Edits to a nanobody directed at ribosomal protein L24

The starting design was a nanobody (VHH) that rested all three of its binding loops, or CDRs, on a patch of strands and adjoining loops of its target, the 50S ribosomal protein L24 from the TACK group of archaea. All structures here were modeled, and every statement about binding is a prediction drawn from those models rather than a measurement.

Target sequence: MKNAGTGKISVHLSGELREKHGRRSLRVRKGDGVAVIRGDFEGVEGTVTRVDSKRGFVFVEGVSRESADGKQVPVPLRASSLVIKKLKLDDEFRKRKVERAVREGGESGK

Starting nanobody sequence: QVQLVESGGGVVQAGGSLRLSCAASGSTSSIFRMAWYRQAPGNVRRLVAAIIPDLGYINYEDSVRGRFTISRDNAENTVSLQMNSLKPEDTAIYYCNVKLKQRPGTPPTESWGQGTQVTVSS

Predicted starting complex, target first:
């Protein structure tokens, strides 16, 4: 069941991003760089191409399969299969959200 | 091609400790994820712990969290599993596993070790 009317999809941040921004997760957006950490596509890295908040799915560049017709069909992924490696910081609201967590929480996490 | 050699298995009393080690050789620059799995008699092989070094990501099976520690030696392409407070239910064959970085749209490529027996006696 999706969240009550919001459809927010939070994805864990890489260790580097956790250290830099002092948070463990962030709402994923189109343009973020992610890695797939489980499932048939584990090991694939790519850019988020679409987020389906209603159904709770994330789509990643190159993550697709061939249908019976021979067409390439995007494979939806759940947040739990992804880690954000690279944030798209294209607006001031998102920049401020990640900046406000930068205080004592920035020690090394390996 | 990645070859994996496990070591460190054996017999230990309940409450004891063992350290498993897995050395990777061959085309190791493309390793994405290193992991330990285990298989008890009559059961399917299950993940115990995994590390994705480039992401700083570590995951543990719930039953071993707090007792087992996975770590990687960057210079040696070696992954270790420190197993403390061992219980008879931890008895299993432990397998080292690596998964390689893959291009989008290709199937995952992985390698397995031959396994090392861990036996925890009451």
């Amino acid at each position: 069941m999706k969240n009550a009317g919001t459809g927010k999809i939070s994805v864990h941040l890489s260790g580097e991003l956790r250290e830099k921004h002092g948070r463990r997760s962030l709402r994923v957006r189109k343009g973020d760089g992610v890695a797939v950490i489980r499932g048939d596509f584990e090991g694939v890295e790519g850019t988020v191409t679409r987020v389906d908040s209603k159904r709770g799915f994330v789509f990643v560049e190159g993550v697709s399969r061939e249908s019976a017709d021979g067409k390439q069909v995007p494979v939806p992924l759940r947040a739990s299969s992804l880690v954000i490696k690279k944030l798209k910081l294209d607006d001031e609201f998102r920049k401020r959200k990640v900046e406000r967590a930068v205080r004592e929480g920035g020690e090394s996490g390996k | 091609q990645v070859q994996l050699v496990e070591s460190g298995g054996g017999v230990v009393q309940a409450g004891g400790s063992l350290r498993l080690s897995c050395a990777a050789s061959g085309s190791t620059s493309s390793i994405f994820r290193m992991a330990w799995y285990r298989q008890a008699p009559g059961n399917v092989r299950r993940l115990v712990a995994a590390i994705i070094p480039d992401l700083g990501y570590i995951n543990y099976e719930d039953s071993v969290r707090g007792r087992f520690t996975i770590s990687r030696d960057n210079a040696e392409n070696t992954v270790s599993l420190q197993m403390n407070s061992l219980k008879p239910e931890d008895t299993a064959i432990y397998y080292c596993n690596v998964k390689l970085k893959q291009r989008p749209g290709t199937p995952p490529t992985e390698s397995w070790g031959q396994g090392t027996q861990v036996t925890v006696s009451s």

Residues are numbered sequentially along each chain, not by an antibody scheme. In CDR1, F32 lay against target A35, E42 and G43, and R33 formed a salt bridge with target E42. In CDR2, I52 touched target I37, and Y57 touched target I37 and V83. Binder L55 sat among target A35, V83 and K85 and shared a backbone hydrogen bond with target G15. In CDR3, K99 also formed a salt bridge with target E42, Q102 hydrogen-bonded to the target backbone at E42 and G43, and P104 rested on target G62. Each variant was compared with its parent, the best design up to that point.

1. The edit P to L at position 108, in CDR3, had a neutral predicted effect. Proline had made no lasting contact, whereas the longer leucine reached target E42 and G43. Binder F32 meanwhile lost touch with target A35, so the gain and loss may have cancelled. The starting design remained the parent.

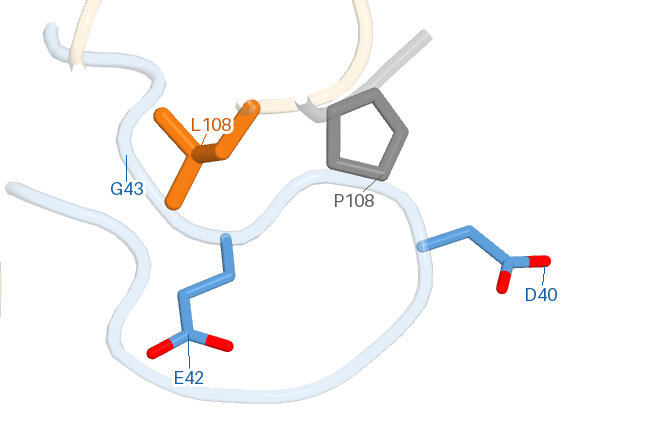
P to L at binder position 108, with the old side chain in gray, the new one in orange, and target D40, E42 and G43 in blue. These views use one predicted model apiece and draw its polar contacts as dashes; the discussion ignores those that don't recur across predictions.

2. Two CDR1 edits, F to Y at position 32 and R to G at position 33, were together expected to hurt. The variant could not be placed reliably on the target. Glycine cannot supply the salt bridge to target E42, and tyrosine's hydroxyl may have fitted poorly near target A35, but either edit could have been responsible.

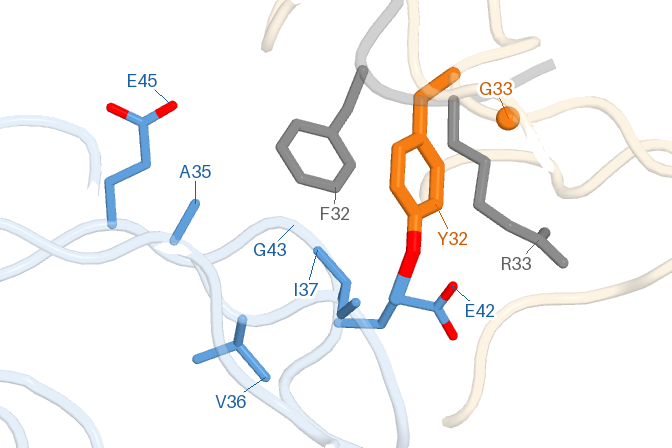
F to Y at position 32 and R to G at position 33, near target A35, E42 and G43.

3. With R to Y at position 103 and G to Q at position 105, both in CDR3, the variant scored about level with the parent. Neither residue at 103 engaged the target consistently, and position 105 went from grazing target G62 to grazing target Q72. Binder Q102 gained a hydrogen bond to the backbone of target D40 without evident benefit.

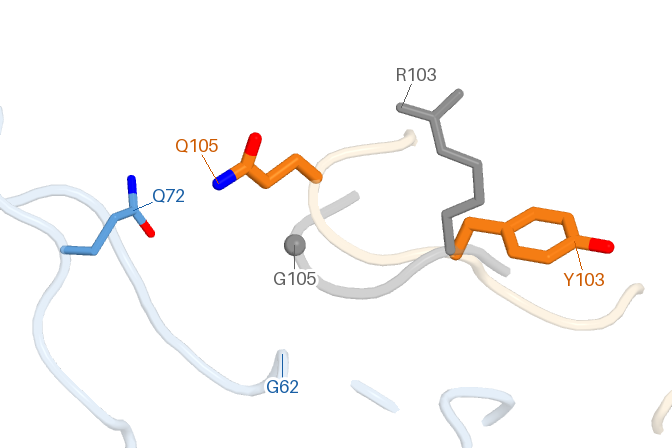
R to Y at position 103 and G to Q at position 105, with target G62 and Q72.

4. For F to N at position 32, the predicted effect was strongly negative. The phenyl ring had covered target A35, E42 and G43, and with asparagine the model found no dependable binding arrangement. A small polar amide was probably unable to replace that broad nonpolar surface.

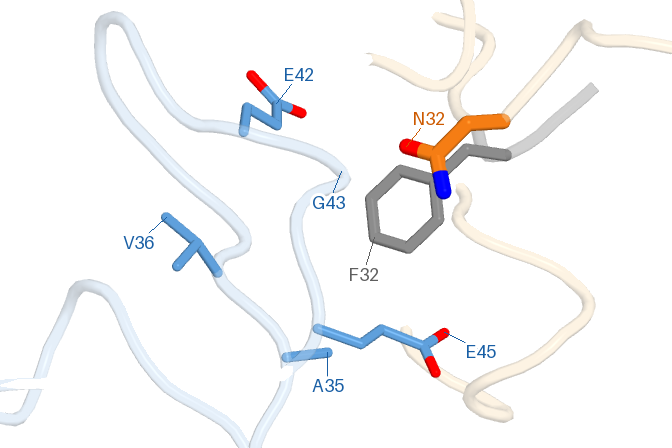
F to N at position 32, beside target A35, V36, E42 and G43.

5. The variant combining F to W at position 32 with P to T at position 104 was expected to be a stronger binder, and it became the parent. Tryptophan kept contact with target E42 and G43, reached I37 in place of A35, and hydrogen-bonded to E42. Binder T104 gave up proline's contact with target G62. The nanobody also shifted, bringing its P107 onto target D40 and its P108 onto target E42, while R33 lost its salt bridge and Q102 let go of target G43. A larger ring with a hydrogen-bond donor plausibly suited this site, although the two edits were not separated.

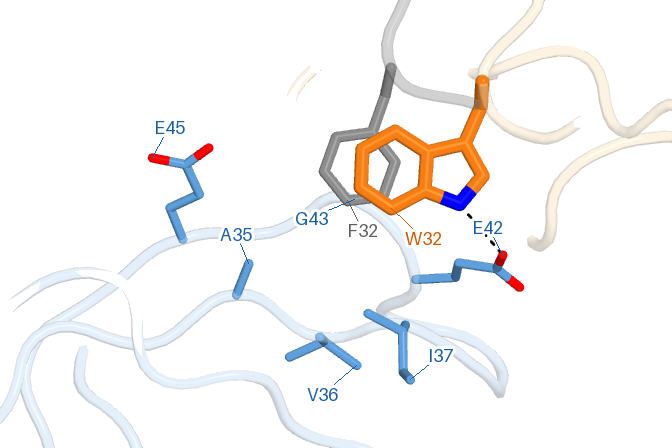
F to W at position 32, with target A35, I37, E42 and G43.

6. Pairing G to S at position 56, in CDR2, with P to S at position 108 gave a poorer predicted binder. Where glycine had only brushed target G15, S56 lay against it and shared a backbone hydrogen bond with it. However, S108 lost proline's contact with target E42, binder W32 left target I37, and binder P107 left target D40. These losses may have outweighed the local gain.

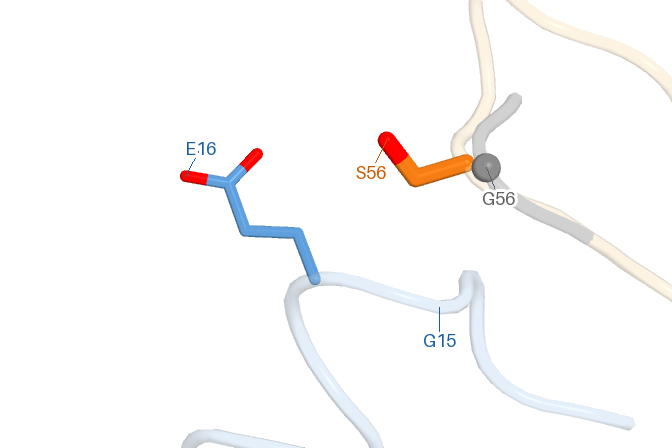
G to S at position 56, next to target G15 and E16.

7. The edit W to N at position 32 was expected to hurt badly. No reliable placement emerged once the ring spanning target I37, E42 and G43 was gone. Asparagine can also donate a hydrogen bond, which suggested that this ability was insufficient without a large side chain to cover the surface.

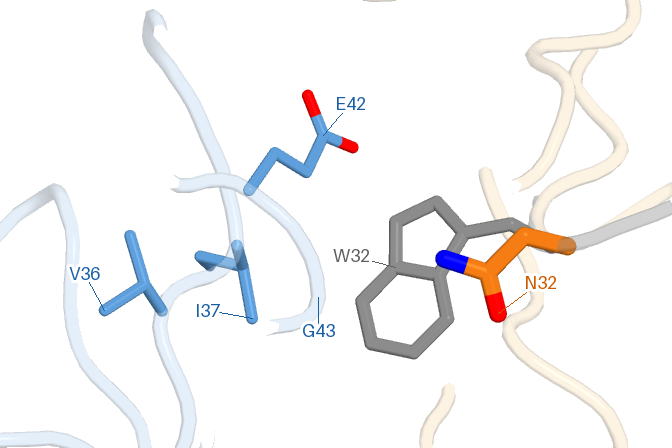
W to N at position 32, with the variant laid onto the parent's pose near target I37, E42 and G43.

8. A variant carrying I to V at position 52 and G to L at position 56 scored below the parent. Valine, one carbon smaller than isoleucine, no longer kept contact with target I37, while L56 settled against target G15. Lost hydrophobic contact at 52 was a plausible cause, but replacing a flexible glycine could also have strained CDR2.

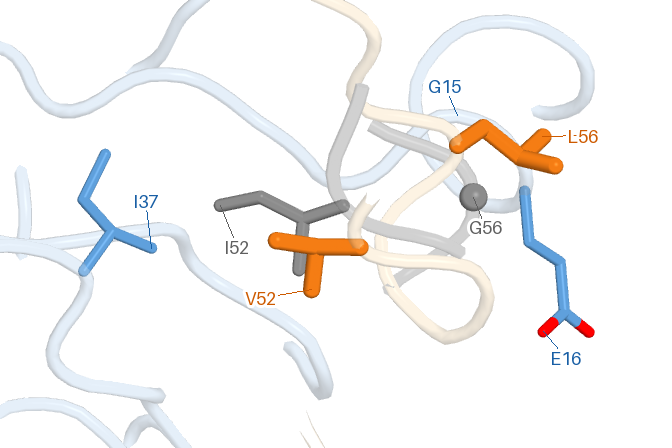
I to V at position 52 and G to L at position 56, with target G15, E16 and I37.

9. With L to P at position 55, the nanobody was expected to be a much weaker binder, and its position on the target became uncertain. Leucine had joined side-chain contact at target A35, V83 and K85 to a backbone hydrogen bond with G15. Proline has less reach, lacks a backbone NH and restricts the loop, so it may have disturbed both.

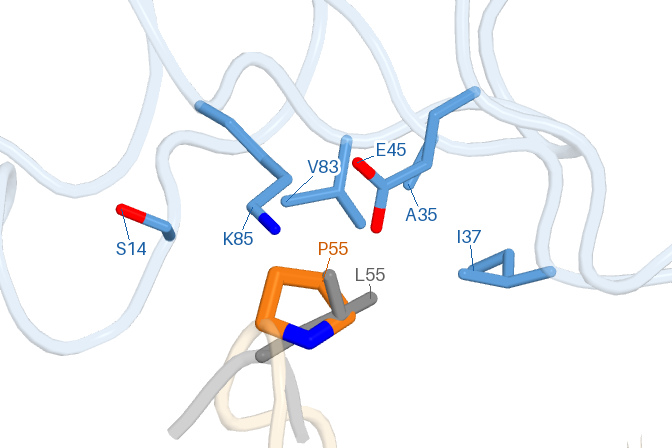
L to P at position 55, among target S14, A35, V83 and K85.

10. The joint predicted effect of L to E at position 55 and G to P at position 105 was strongly negative. The model gave no trustworthy complex. Since G105 had made no lasting contact, the likelier cause was a charge introduced beside nonpolar target A35 and V83, even with K85 nearby. Stiffening of CDR3 by proline could not be excluded.

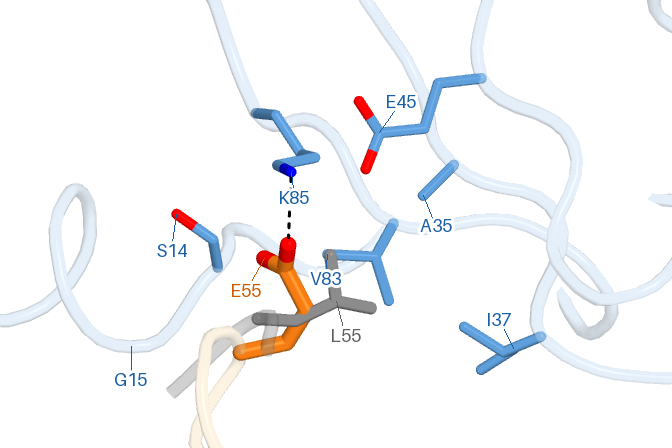
L to E at position 55, with target G15, A35, V83 and K85.

11. The edit L to I at position 55 produced a poorer predicted binder. Isoleucine retained the backbone bond to target G15 and the contacts with A35, V83 and K85. Elsewhere, binder Q102 gained hydrogen bonds to the backbone of target D40 and E42, and binder P107 lost contact with D40. These changes did not clearly explain the result, though isoleucine's branching near the backbone may have fitted less well.

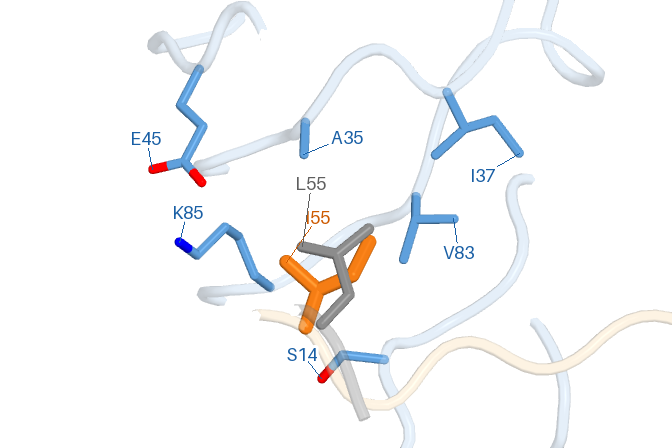
L to I at position 55, beside target A35, I37, V83 and K85.

12. Together, K to H at position 99 and P to S at position 107 were expected to make little difference. H99 replaced the salt bridge to target E42 with a hydrogen bond. Binder S107 hydrogen-bonded to target D40, as did the backbones of binder G105 and T106, and T104 met target F41. Against this, binder W32 lost target I37. The added polar contacts brought no net predicted gain, and the parent was retained.

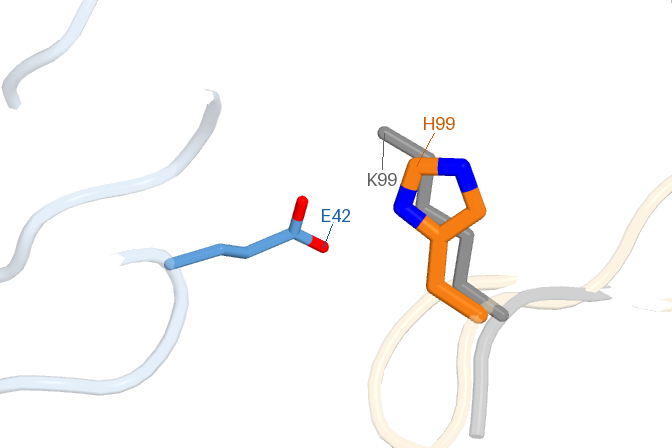
K to H at position 99, next to target E42.

13. The variant with L to P at position 55 and Y to W at position 57 scored far below the parent. It had no credible placement, so whether tryptophan could keep tyrosine's contacts with target I37 and V83 was unknown. Proline at 55 had been very damaging alone in variant 9, which left little to infer about position 57.

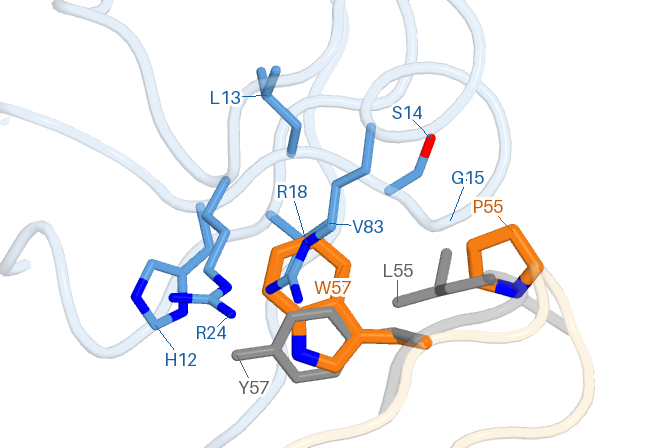
L to P at position 55 and Y to W at position 57, laid onto the parent's pose near target H12, G15 and V83.

14. The edit I to F at position 52 was expected to help, and it was carried forward. Like isoleucine, phenylalanine lay against target I37. In CDR3, P108 gained contact with target G43 while P107 lost target D40. The larger ring probably covered the hydrophobic I37 side chain more fully, a reading consistent with the smaller valine losing that contact in variant 8.

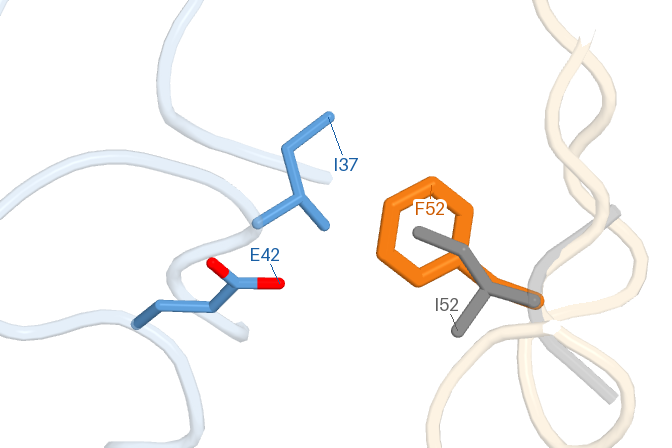
I to F at position 52, with target I37 and E42.

15. The edit L to N at position 55 yielded a far poorer predicted binder, with no well-defined arrangement on the target. Asparagine is close to leucine in size but polar. The site formed by target A35, V83 and K85 therefore appeared to need hydrocarbon surface as well as a suitable shape.

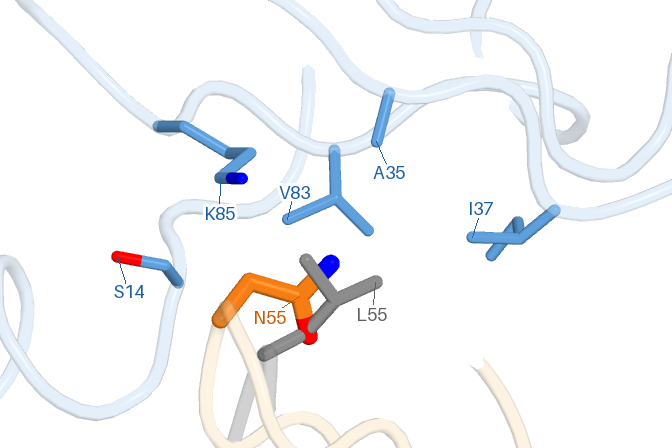
L to N at position 55, among target A35, V83 and K85.

16. For P to L at position 108, the predicted effect was positive, and the variant became the parent. Leucine kept proline's contact with target E42 but not G43. The new interactions came from binder K101, which formed a hydrogen bond to the backbone of target G43 and a salt bridge with target E45. Removing proline may have let CDR3 settle differently. The same edit had been neutral in variant 1, before W32, F52 and T104 were present, so its value depended on the surrounding design.

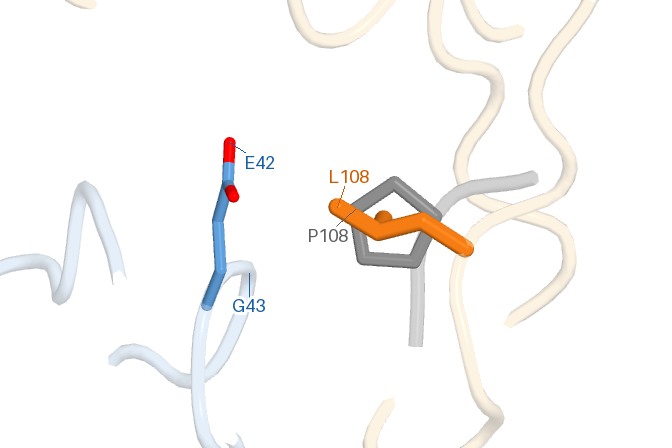
P to L at position 108, beside target E42 and G43.

17. With W to F at position 32 and K to R at position 99, the variant was expected to be a much weaker binder. F32 touched target A35, V36, E42 and G43 but lacked tryptophan's contact with I37 and hydrogen bond to E42. R99 preserved the salt bridge to target E42. Binder K101 lost its bonds to target G43 and E45, binder Q102 engaged E42 and G43, and the backbone of binder G56 switched its hydrogen bond from target G15 to R18. Loss of tryptophan was a plausible cause, in line with variant 5, but the bulkier arginine may also have driven the rearrangement.

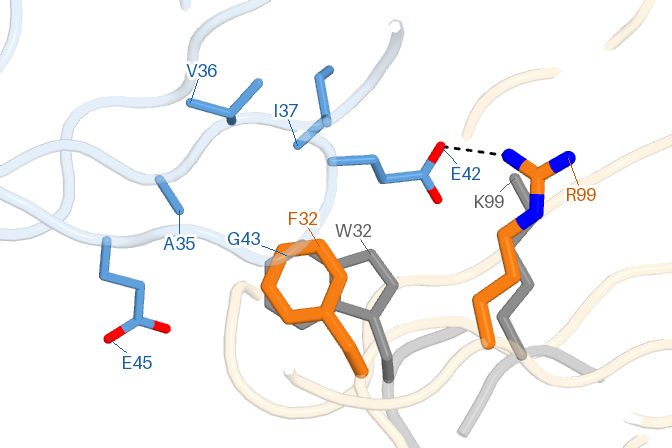
W to F at position 32 and K to R at position 99, with target A35, I37, E42, G43 and E45.

18. The variant bearing F to D at position 52 scored far below the parent and could not be positioned with confidence. Aspartate removed the ring that had covered target I37. It probably also put a poorly accommodated negative charge beside that hydrophobic residue and near target E42.

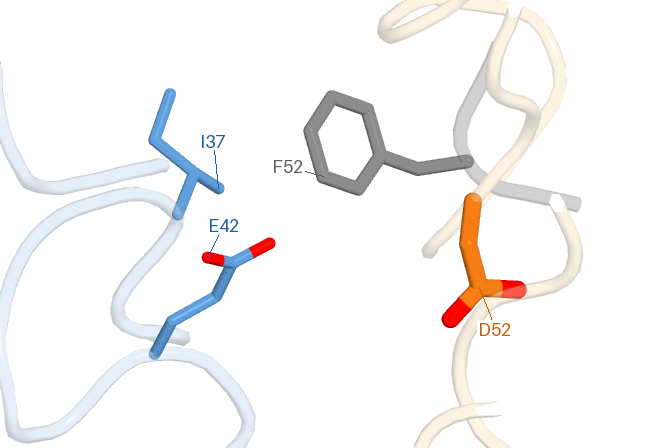
F to D at position 52, near target I37 and E42.

The best design overall was variant 16, a far better predicted binder than the starting design, with a confidently modeled interface. It carried F to W at position 32, I to F at position 52, P to T at position 104 and P to L at position 108.

Final nanobody sequence: QVQLVESGGGVVQAGGSLRLSCAASGSTSSIWRMAWYRQAPGNVRRLVAAIFPDLGYINYEDSVRGRFTISRDNAENTVSLQMNSLKPEDTAIYYCNVKLKQRTGTPLTESWGQGTQVTVSS

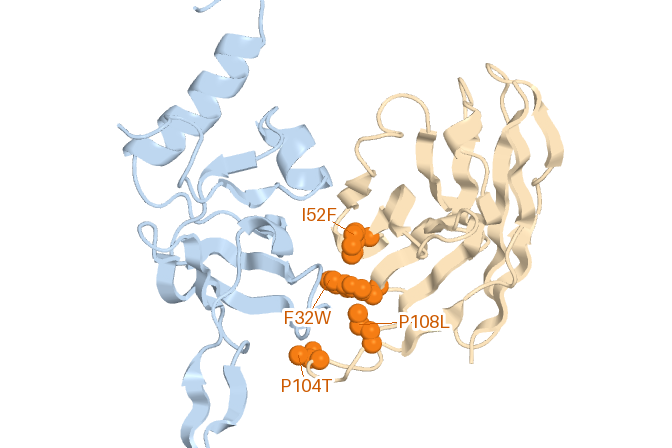
The whole final complex, with the target in pale blue, the binder in pale orange and the side chains that differ from the start as orange spheres.

Taken together, the predictions favored a binder that covered the target's nonpolar A35, I37 and V83 with well-fitted hydrophobic side chains and met the acidic E42 and E45 with positive charges. At binder position 32 they favored a large aromatic residue, most likely tryptophan, which both reached target I37 and hydrogen-bonded to E42. Position 52 did best with phenylalanine against target I37. Position 55 preferred leucine to every replacement tried, even isoleucine. Nearby, the backbones of L55 and G56 bonded to target G15, and Y57 lay against target H12, I37 and V83, although it was never edited alone.

In CDR3, the favored arrangement paired K99 with target E42 and K101 with target E45, with leucine at 108 resting on E42. Positions 103 to 105 made no steady contact in the final design, and extra hydrogen bonds to target D40 came with no net predicted benefit. The predictions argued most strongly against a small polar residue at position 32, an acidic residue at position 52, and proline or a polar or acidic residue at position 55.